Engineer: The target is a single-stranded DNA-binding protein, with this sequence: MKYPCLVPKRLCRTDISLVMEQEGRDKYGEPLPCFEYSGKCNYQDKAKTIFTADKKMVQITGSALFPGDICPELPVISGGTATIFGGKRKIQEARKARNPDGTVNYTEVLLI

The starting minibinder is: SPEGTEELREEMRRIRRFVRRRVREYLRTGRDVGEPYGMSLATDLRVYAAFLDFFREYLALQNQ

Backbone model:
């Protein structure tokens, strides 16, 4: 059975640019390069408080949803910057929702 | 456009059928088979509900 993507591309109408950070350093001690994405997302306002591992409360203010995998090179997207609505937002975290066959159904990027 | 609207309707029908199958399986078995893959039923239902709202607004604008 084919798994339909839960994020319809035609309903993704908001321009967004992402700079996605990699944790760690290369063999010369330099920060790993960022990955970039530019395209359209479905943006939703959110008001959700999460509790970080270092005991801080962080309020998520938005969610950007994308069909498929926006960065196959980064299995885990742990931070970065989003440019949306003419402003910069922090990427708090991202999730890749996977089908049973391992392919990515959609990506969600949580913004502060 | 009428063609784009019909494509979206078909896409939403496919998504609805998939989500309904997921709910029925959960009610029958008590298991969410998508959870180990990051497609928990609870999360997917919230995503589906949000897009259903967007789709309804989209259709409402087509009738103006």
């Amino acid at each position: 059975m084919k798994y339909p993507c839960l994020v319809p591309k035609r309903l993704c109408r908001t321009d967004i640019s992402l700079v996605m950070e990699q944790e760690g350093r290369d063999k010369y001690g330099e920060p790993l390069p960022c990955f970039e994405y530019s395209g359209k997302c479905n943006y939703q306002d959110k008001a959700k408080t999460i509790f970080t591992a270092d005991k801080k409360m962080v309020q998520i203010t938005g969610s950007a949803l994308f069909p498929g995998d926006i960065c196959p090179e980064l299995p885990v997207i742990s931070g970065g910057t989003a440019t949306i609505f003419g402003g910069k937002r922090k990427i708090q975290e991202a999730r890749k929702a996977r089908n049973p066959d391992g392919t990515v159904n959609y990506t969600e990027v949580l913004l502060i | 456009s009428p063609e784009g609207t019909e494509e979206l309707r078909e896409e939403m029908r496919r998504i609805r059928r998939f989500v309904r199958r997921r709910v029925r399986e959960y009610l029958r078995t008590g298991r969410d088979v998508g959870e180990p893959y990051g497609m928990s039923l609870a999360t997917d239902l919230r995503v589906y509900a949000a897009f259903l709202d967007f789709f309804r607004e989209y259709l409402a604008l087509q009738n103006q």

Where does it sit on the target?

Analyst: Its two helices cover a largely nonpolar patch around target Leu6, Pro8 and Leu11, bordered by Arg10, while its loop lies against target Arg98 to Pro100. All structures and changes in binding here are computed, not measured.

Engineer: Each round is compared with the best design so far, the reference. Would the binder be expected to bind better or worse after p.Leu61Glu?

Analyst: Far better, by prediction. Leu61, on the binder's second helix, has no stable partner, whereas glutamate forms a salt bridge with target Arg13. Pairing those charges probably explains the gain. The swap joins the reference.

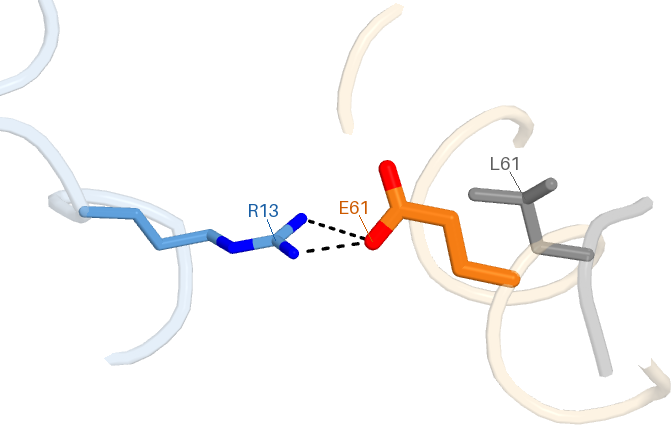
Close-up of p.Leu61Glu with target Arg13, showing the old side chain in gray, the new in orange and the target in blue. Here and below, any dashes link polar atoms that lie close in one sampled model; only those that persist from model to model count as bonds in the text.

Engineer: Characterise the predicted effect of p.Gly4Trp/p.Glu11Tyr.

Analyst: Strongly unfavourable: modelled binding suffers, and neither swap stays. On the binder's first helix, Gly4 makes a backbone hydrogen bond to target Arg10, and Glu11 rests against target Pro8. The variant cannot be placed reliably. The large rings may crowd this helix, but their effects cannot be separated.

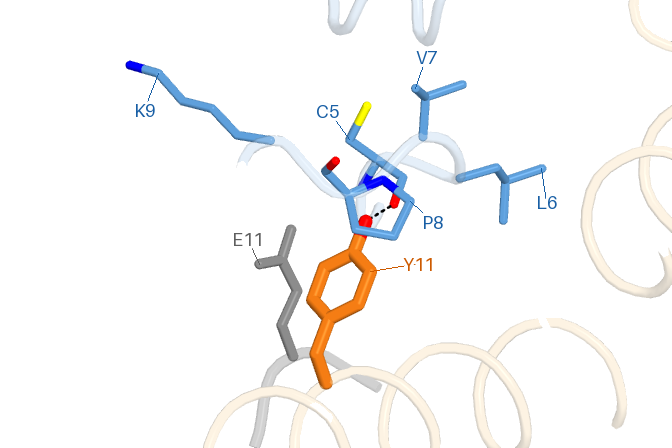
The p.Glu11Tyr swap beside target Cys5 through Lys9.

Engineer: Does p.Tyr37Lys enhance predicted binding?

Analyst: No, it sharply reduces predicted binding, so tyrosine stays. Tyr37, in the binder's loop, bonds backbone to backbone with target Arg98 and lies against Arg98, Asn99 and Pro100. With lysine, no dependable arrangement emerges, so the contacts leave the cause open.

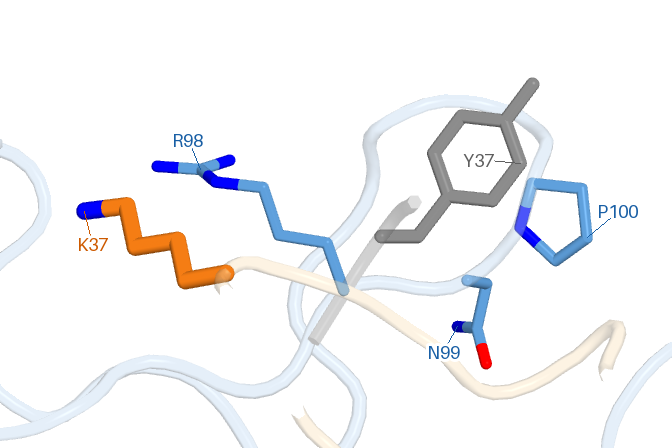
The p.Tyr37Lys variant overlaid on the reference, with target Arg98, Asn99 and Pro100.

Engineer: Suppose p.Glu7Thr/p.Phe51Ile were present. Would we expect a poorer binder?

Analyst: Yes, a much poorer one is predicted, and the reference stands. Binder Glu7 has a salt bridge to target Arg10, and Phe51, on the second helix, nestles among target Val7, Pro8, Leu11, Asn42 and Leu65. Neither replacement holds a lasting contact. The binder shifts, and its Phe18, Tyr37 and Gly38 also lose contacts, suggesting that one or both original residues help seat it.

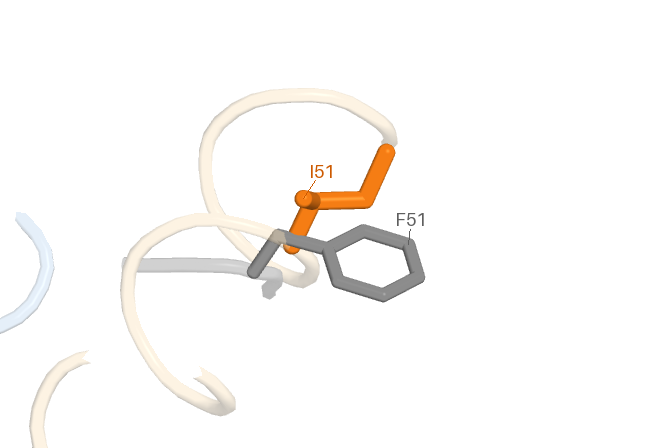
The p.Phe51Ile swap, with the earlier binder overlaid on the variant's position.

Engineer: Is the binder predicted to be worse than the reference after p.Gly38Lys/p.Glu61Arg?

Analyst: Yes, far worse in the model, so both are dropped. In the reference, the backbone of loop residue Gly38 hydrogen-bonds to target Arg95, and Glu61 pairs with target Arg13. The variant's placement is uncertain. Both swaps put positive charge near arginines, so repulsion is plausible, as is a loop that needs glycine's flexibility.

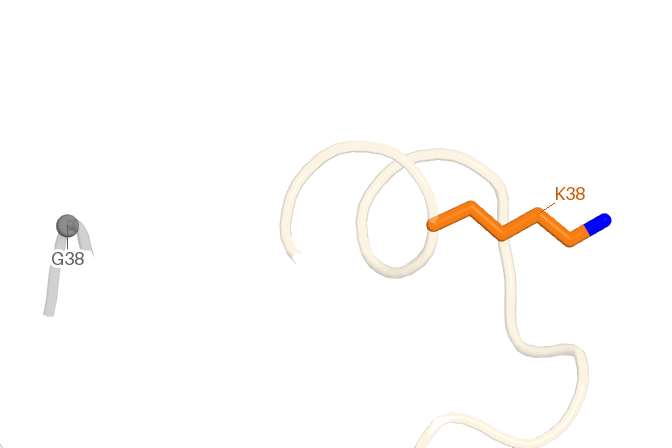
The p.Gly38Lys swap, overlaid on the reference.

Engineer: Would modelled binding be better or worse after p.Leu8Arg/p.Phe51Leu?

Analyst: Much worse, the prediction says, and neither is kept. Binder Leu8 leans on target Arg10 and Leu11, next to the patch under binder Phe51. No trustworthy complex results. Arginine may be unwelcome beside target Arg10, or leucine may fit the patch poorly.

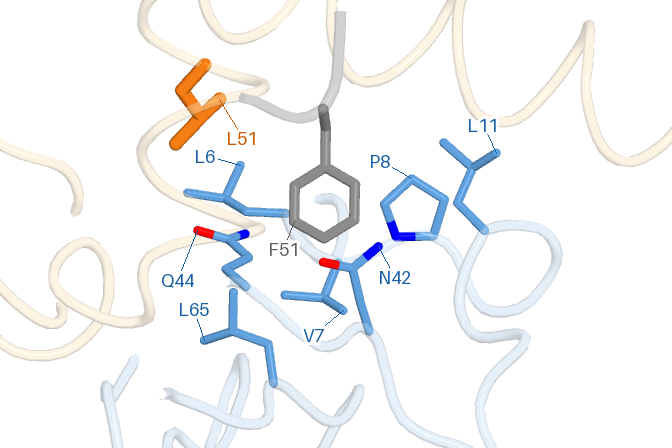
The p.Phe51Leu swap overlaid on the reference, near target Val7, Pro8, Leu11 and Asn42.

Engineer: How would you characterise p.Glu11Leu/p.Gly38Ala?

Analyst: Very unfavourable for computed binding, so the reference holds. The variant has no clear placement to show what becomes of the contacts with target Pro8 and Arg95. Even alanine might strain a loop shaped around glycine, but the other swap could equally be responsible.

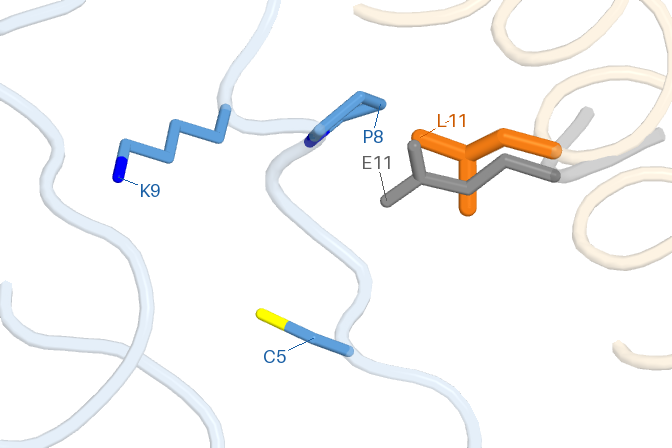
The p.Glu11Leu swap overlaid on the reference, with target Cys5, Pro8 and Lys9.

Engineer: Is p.Glu11Gly/p.Phe51Arg expected to enhance binding?

Analyst: No, predicted binding falls steeply, and the pair is discarded. Glycine removes the side chain that meets target Pro8 and can loosen a helix, while arginine brings charge to a mostly nonpolar patch. Both are inferences, since the model settles on no convincing complex.

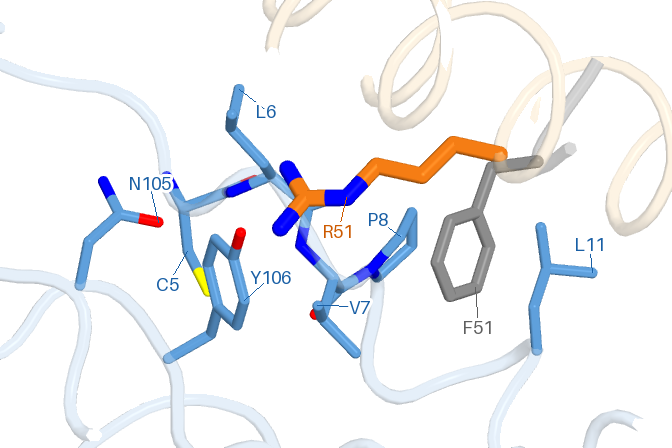
The p.Phe51Arg swap overlaid on the reference, near target Leu6, Val7, Pro8 and Leu11.

Engineer: With p.Phe18Val/p.Tyr37Trp, would the model give a poorer binder?

Analyst: Yes, a far poorer one is predicted, so neither carries forward. Binder Phe18, on the first helix, covers target Pro4 and Leu6. Valine may be too short for that, or tryptophan too bulky by target Arg98. The variant's position is too uncertain to tell.

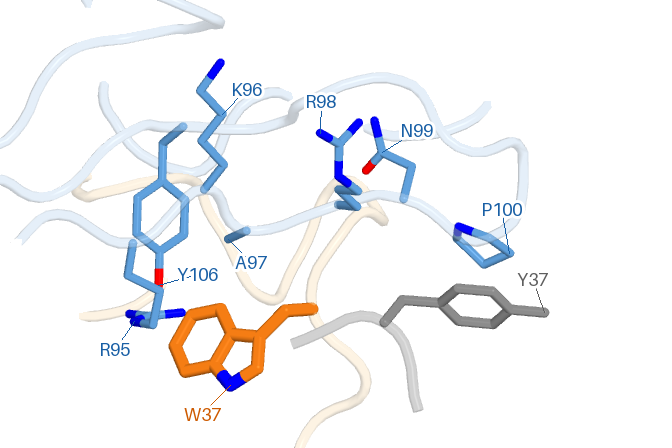
The p.Tyr37Trp swap overlaid on the reference, with target Arg95 through Pro100 and Tyr106.

Engineer: Is p.Phe51Met/p.Phe54Ala predicted to bind worse than the reference?

Analyst: No, it is predicted to bind better, and it becomes the reference. Met51 keeps the ring's contacts with target Val7, Pro8, Leu11 and Asn42, though not Leu65. Binder Phe54 lies against target Asn42 and Gln44, whereas Ala54 meets Leu11. Binder Met39 also gains target Tyr3, while binder Arg46 approaches the like charges of target Lys46 and Arg95. A flexible chain and a smaller neighbour may let the helix settle, but neither swap can be credited alone.

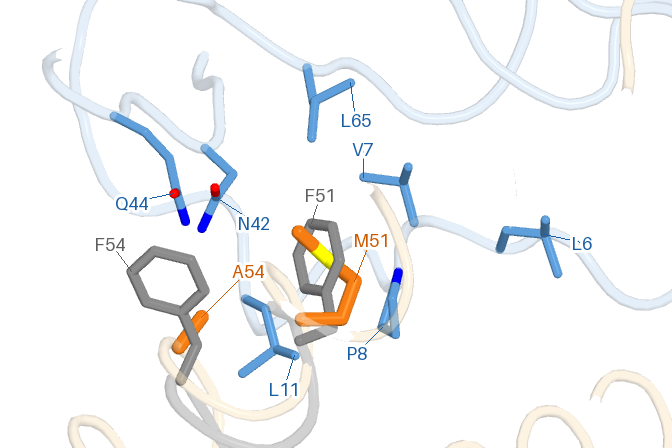
The p.Phe51Met/p.Phe54Ala pair among target Val7, Pro8, Leu11, Asn42 and Gln44.

Engineer: Would predicted binding be better or worse after p.Glu61Tyr?

Analyst: Neither, it is expected to be similar, and Glu61 stays. The salt bridge to target Arg13 gives way to a glancing touch, so that bridge appears dispensable in this design.

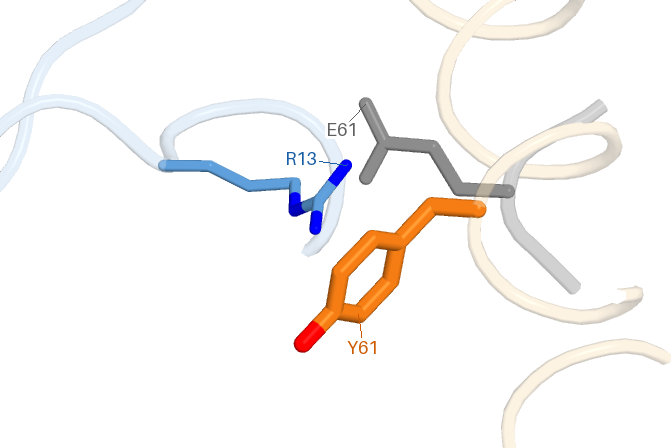
The p.Glu61Tyr swap beside target Arg13.

Engineer: What is the computed effect of p.Leu8Tyr?

Analyst: Strongly unfavourable: predicted binding suffers, so leucine remains. Leu8 here touches target Pro8, Arg10 and Leu11. Tyrosine loses Pro8, and binder Tyr58 comes away from target Arg10, Leu11 and Arg13. The larger ring probably disturbs how the two helices share this surface.

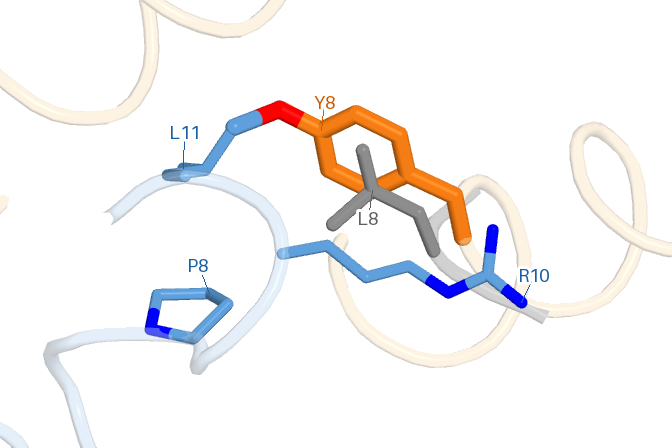
The p.Leu8Tyr swap with target Pro8, Arg10 and Leu11.

Engineer: Does p.Asp44Val/p.Ala50Arg enhance modelled binding?

Analyst: Yes, modelled binding improves, and both second-helix swaps enter the reference. Val44 meets target Leu6 as aspartate does, but is a more natural nonpolar partner. Where Ala50 only touches target Gln44, Arg50 also reaches Leu65 and hydrogen-bonds to Asn42 and Ser63, including their backbones, despite nearby target Lys46. Binder Arg46 leaves target Arg95, and binder Val47 loses target Leu65. Either swap could supply the gain.

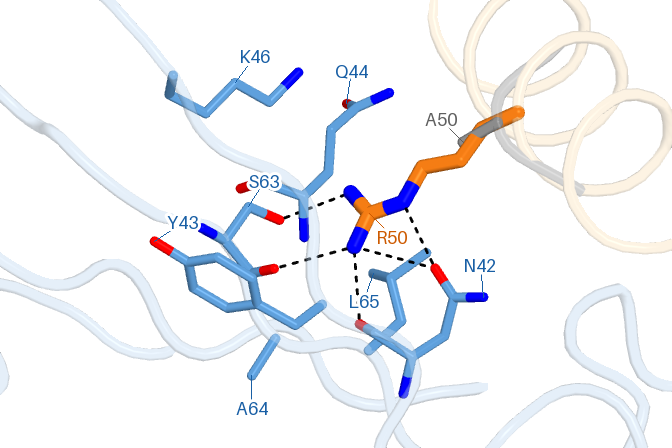
The p.Ala50Arg swap among target Asn42, Gln44, Lys46, Ser63 and Leu65.

Engineer: Suppose p.Tyr37Arg/p.Glu61Gln were present. Would the predicted binder be poorer?

Analyst: No, about as good by prediction, leaving the reference unchanged. Arg37 merely brushes target Arg98 and Asn99, without tyrosine's backbone bond, and Gln61 replaces the salt bridge to target Arg13 with a hydrogen bond. Positive charge alone therefore seems a poor explanation for the Lys37 result, though the reference has since changed.

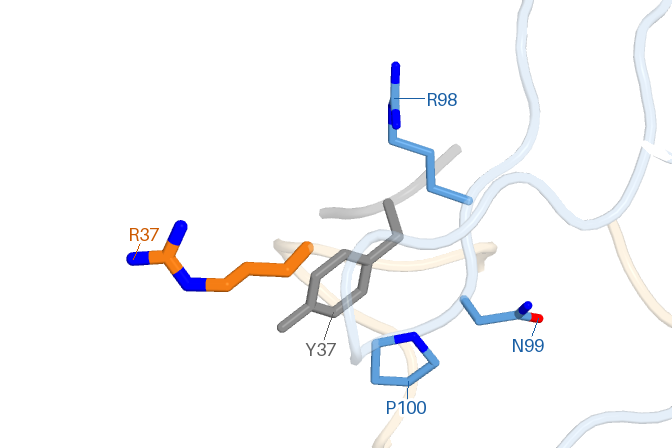
The p.Tyr37Arg swap with target Arg98, Asn99 and Pro100.

Engineer: Is computed binding worse after p.Arg50Trp?

Analyst: No, it is computed to be about the same, and Arg50 stays. Tryptophan keeps a hydrogen bond to target Asn42 and lies against Tyr43, Gln44, Ser63 and Leu65. Broader packing and relief from repulsion by target Lys46 may offset the lost hydrogen bonds.

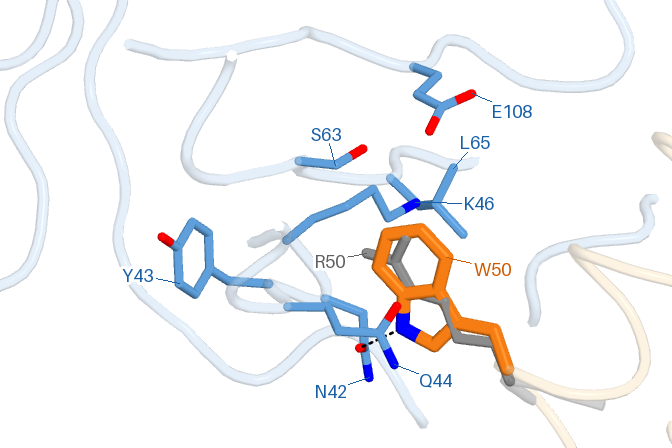
The p.Arg50Trp swap among target Asn42, Tyr43, Gln44, Ser63 and Leu65.

Engineer: Should we expect better or worse binding after p.Gly4Glu/p.Phe55Tyr?

Analyst: Neither, the prediction is similar, so the pair is not adopted. Glu4 trades glycine's backbone bond for packing and a salt bridge with target Arg10. Binder Phe55 rests on target Leu11, which Tyr55 only grazes. A gain and a loss may cancel, or both may be small.

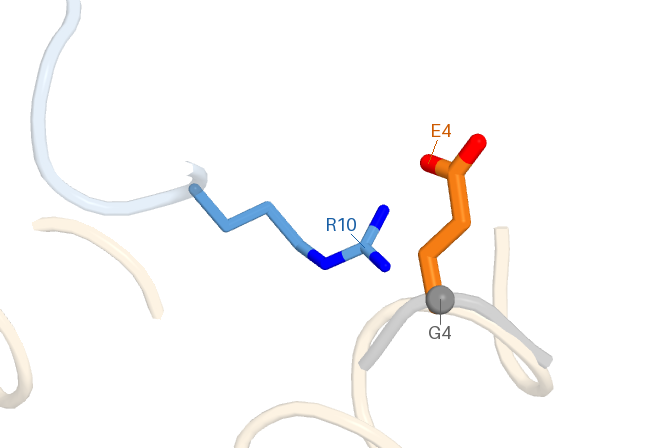
The p.Gly4Glu swap beside target Arg10.

Engineer: Characterise the modelled effect of p.Val33Glu/p.Tyr37Asp.

Analyst: Neutral: predicted binding is essentially unaltered, and the reference stays. In the loop, Val33 has no regular partner, while Glu33 hydrogen-bonds to target Tyr3. Asp37 gives up tyrosine's hold on target Arg98 to Pro100. The new bond may compensate, or Tyr37 may matter less in this design.

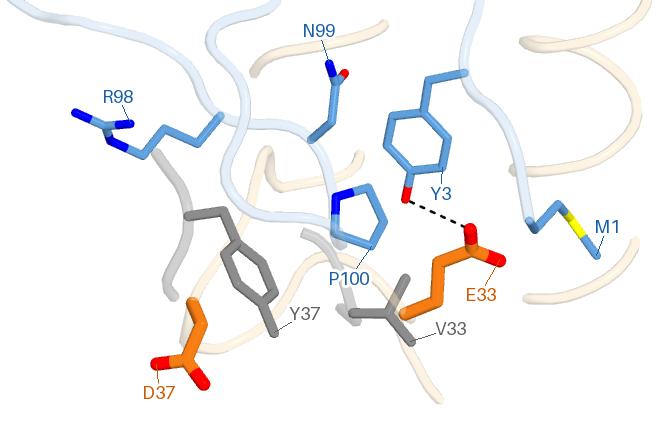
The p.Val33Glu/p.Tyr37Asp pair with target Met1, Tyr3, Arg98, Asn99 and Pro100.

Engineer: Which design ranks best overall?

Analyst: The one carrying p.Asp44Val/p.Ala50Arg/p.Phe51Met/p.Phe54Ala/p.Leu61Glu. It is predicted to bind far better than the start, with a confidently modelled interface. Its sequence is: SPEGTEELREEMRRIRRFVRRRVREYLRTGRDVGEPYGMSLATVLRVYARMLDAFREYLAEQNQ

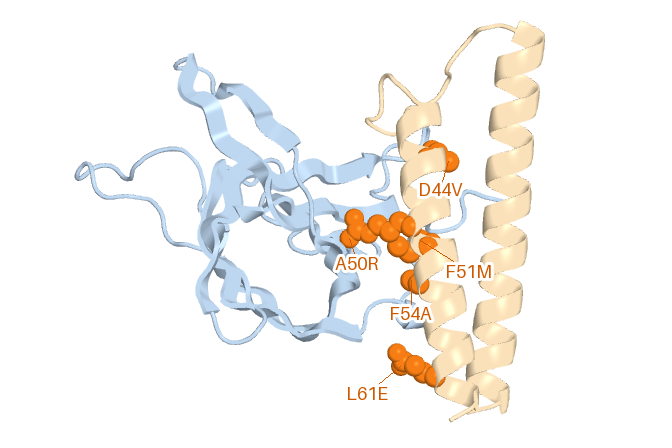
The whole final complex, with the target pale blue, the binder pale orange and side chains that differ from the start as orange spheres.

Engineer: What does this target want from a binder?

Analyst: The predictions favour well-fitted nonpolar side chains over target Leu6, Pro8 and Leu11: binder Leu8, Ile15, Phe18, Met39 and Val44, with Met51 alongside a small Ala54. At binder position 50, they favour a large residue that hydrogen-bonds to target Asn42, either arginine or tryptophan. At position 61, facing target Arg13, glutamate outranks leucine, though tyrosine and glutamine hold up in later designs. Binder Tyr37 covers target Arg98 to Pro100, but its importance seems to depend on the surrounding sequence.

They disfavour tyrosine at binder position 8 and, at least in an early design, lysine at 37. More tentatively, because these swaps come in pairs, they argue against replacing binder Glu11 or Gly38, shortening Glu7 or Phe18, putting isoleucine, leucine or arginine at 51, and facing target Arg10 or Arg13 with another arginine.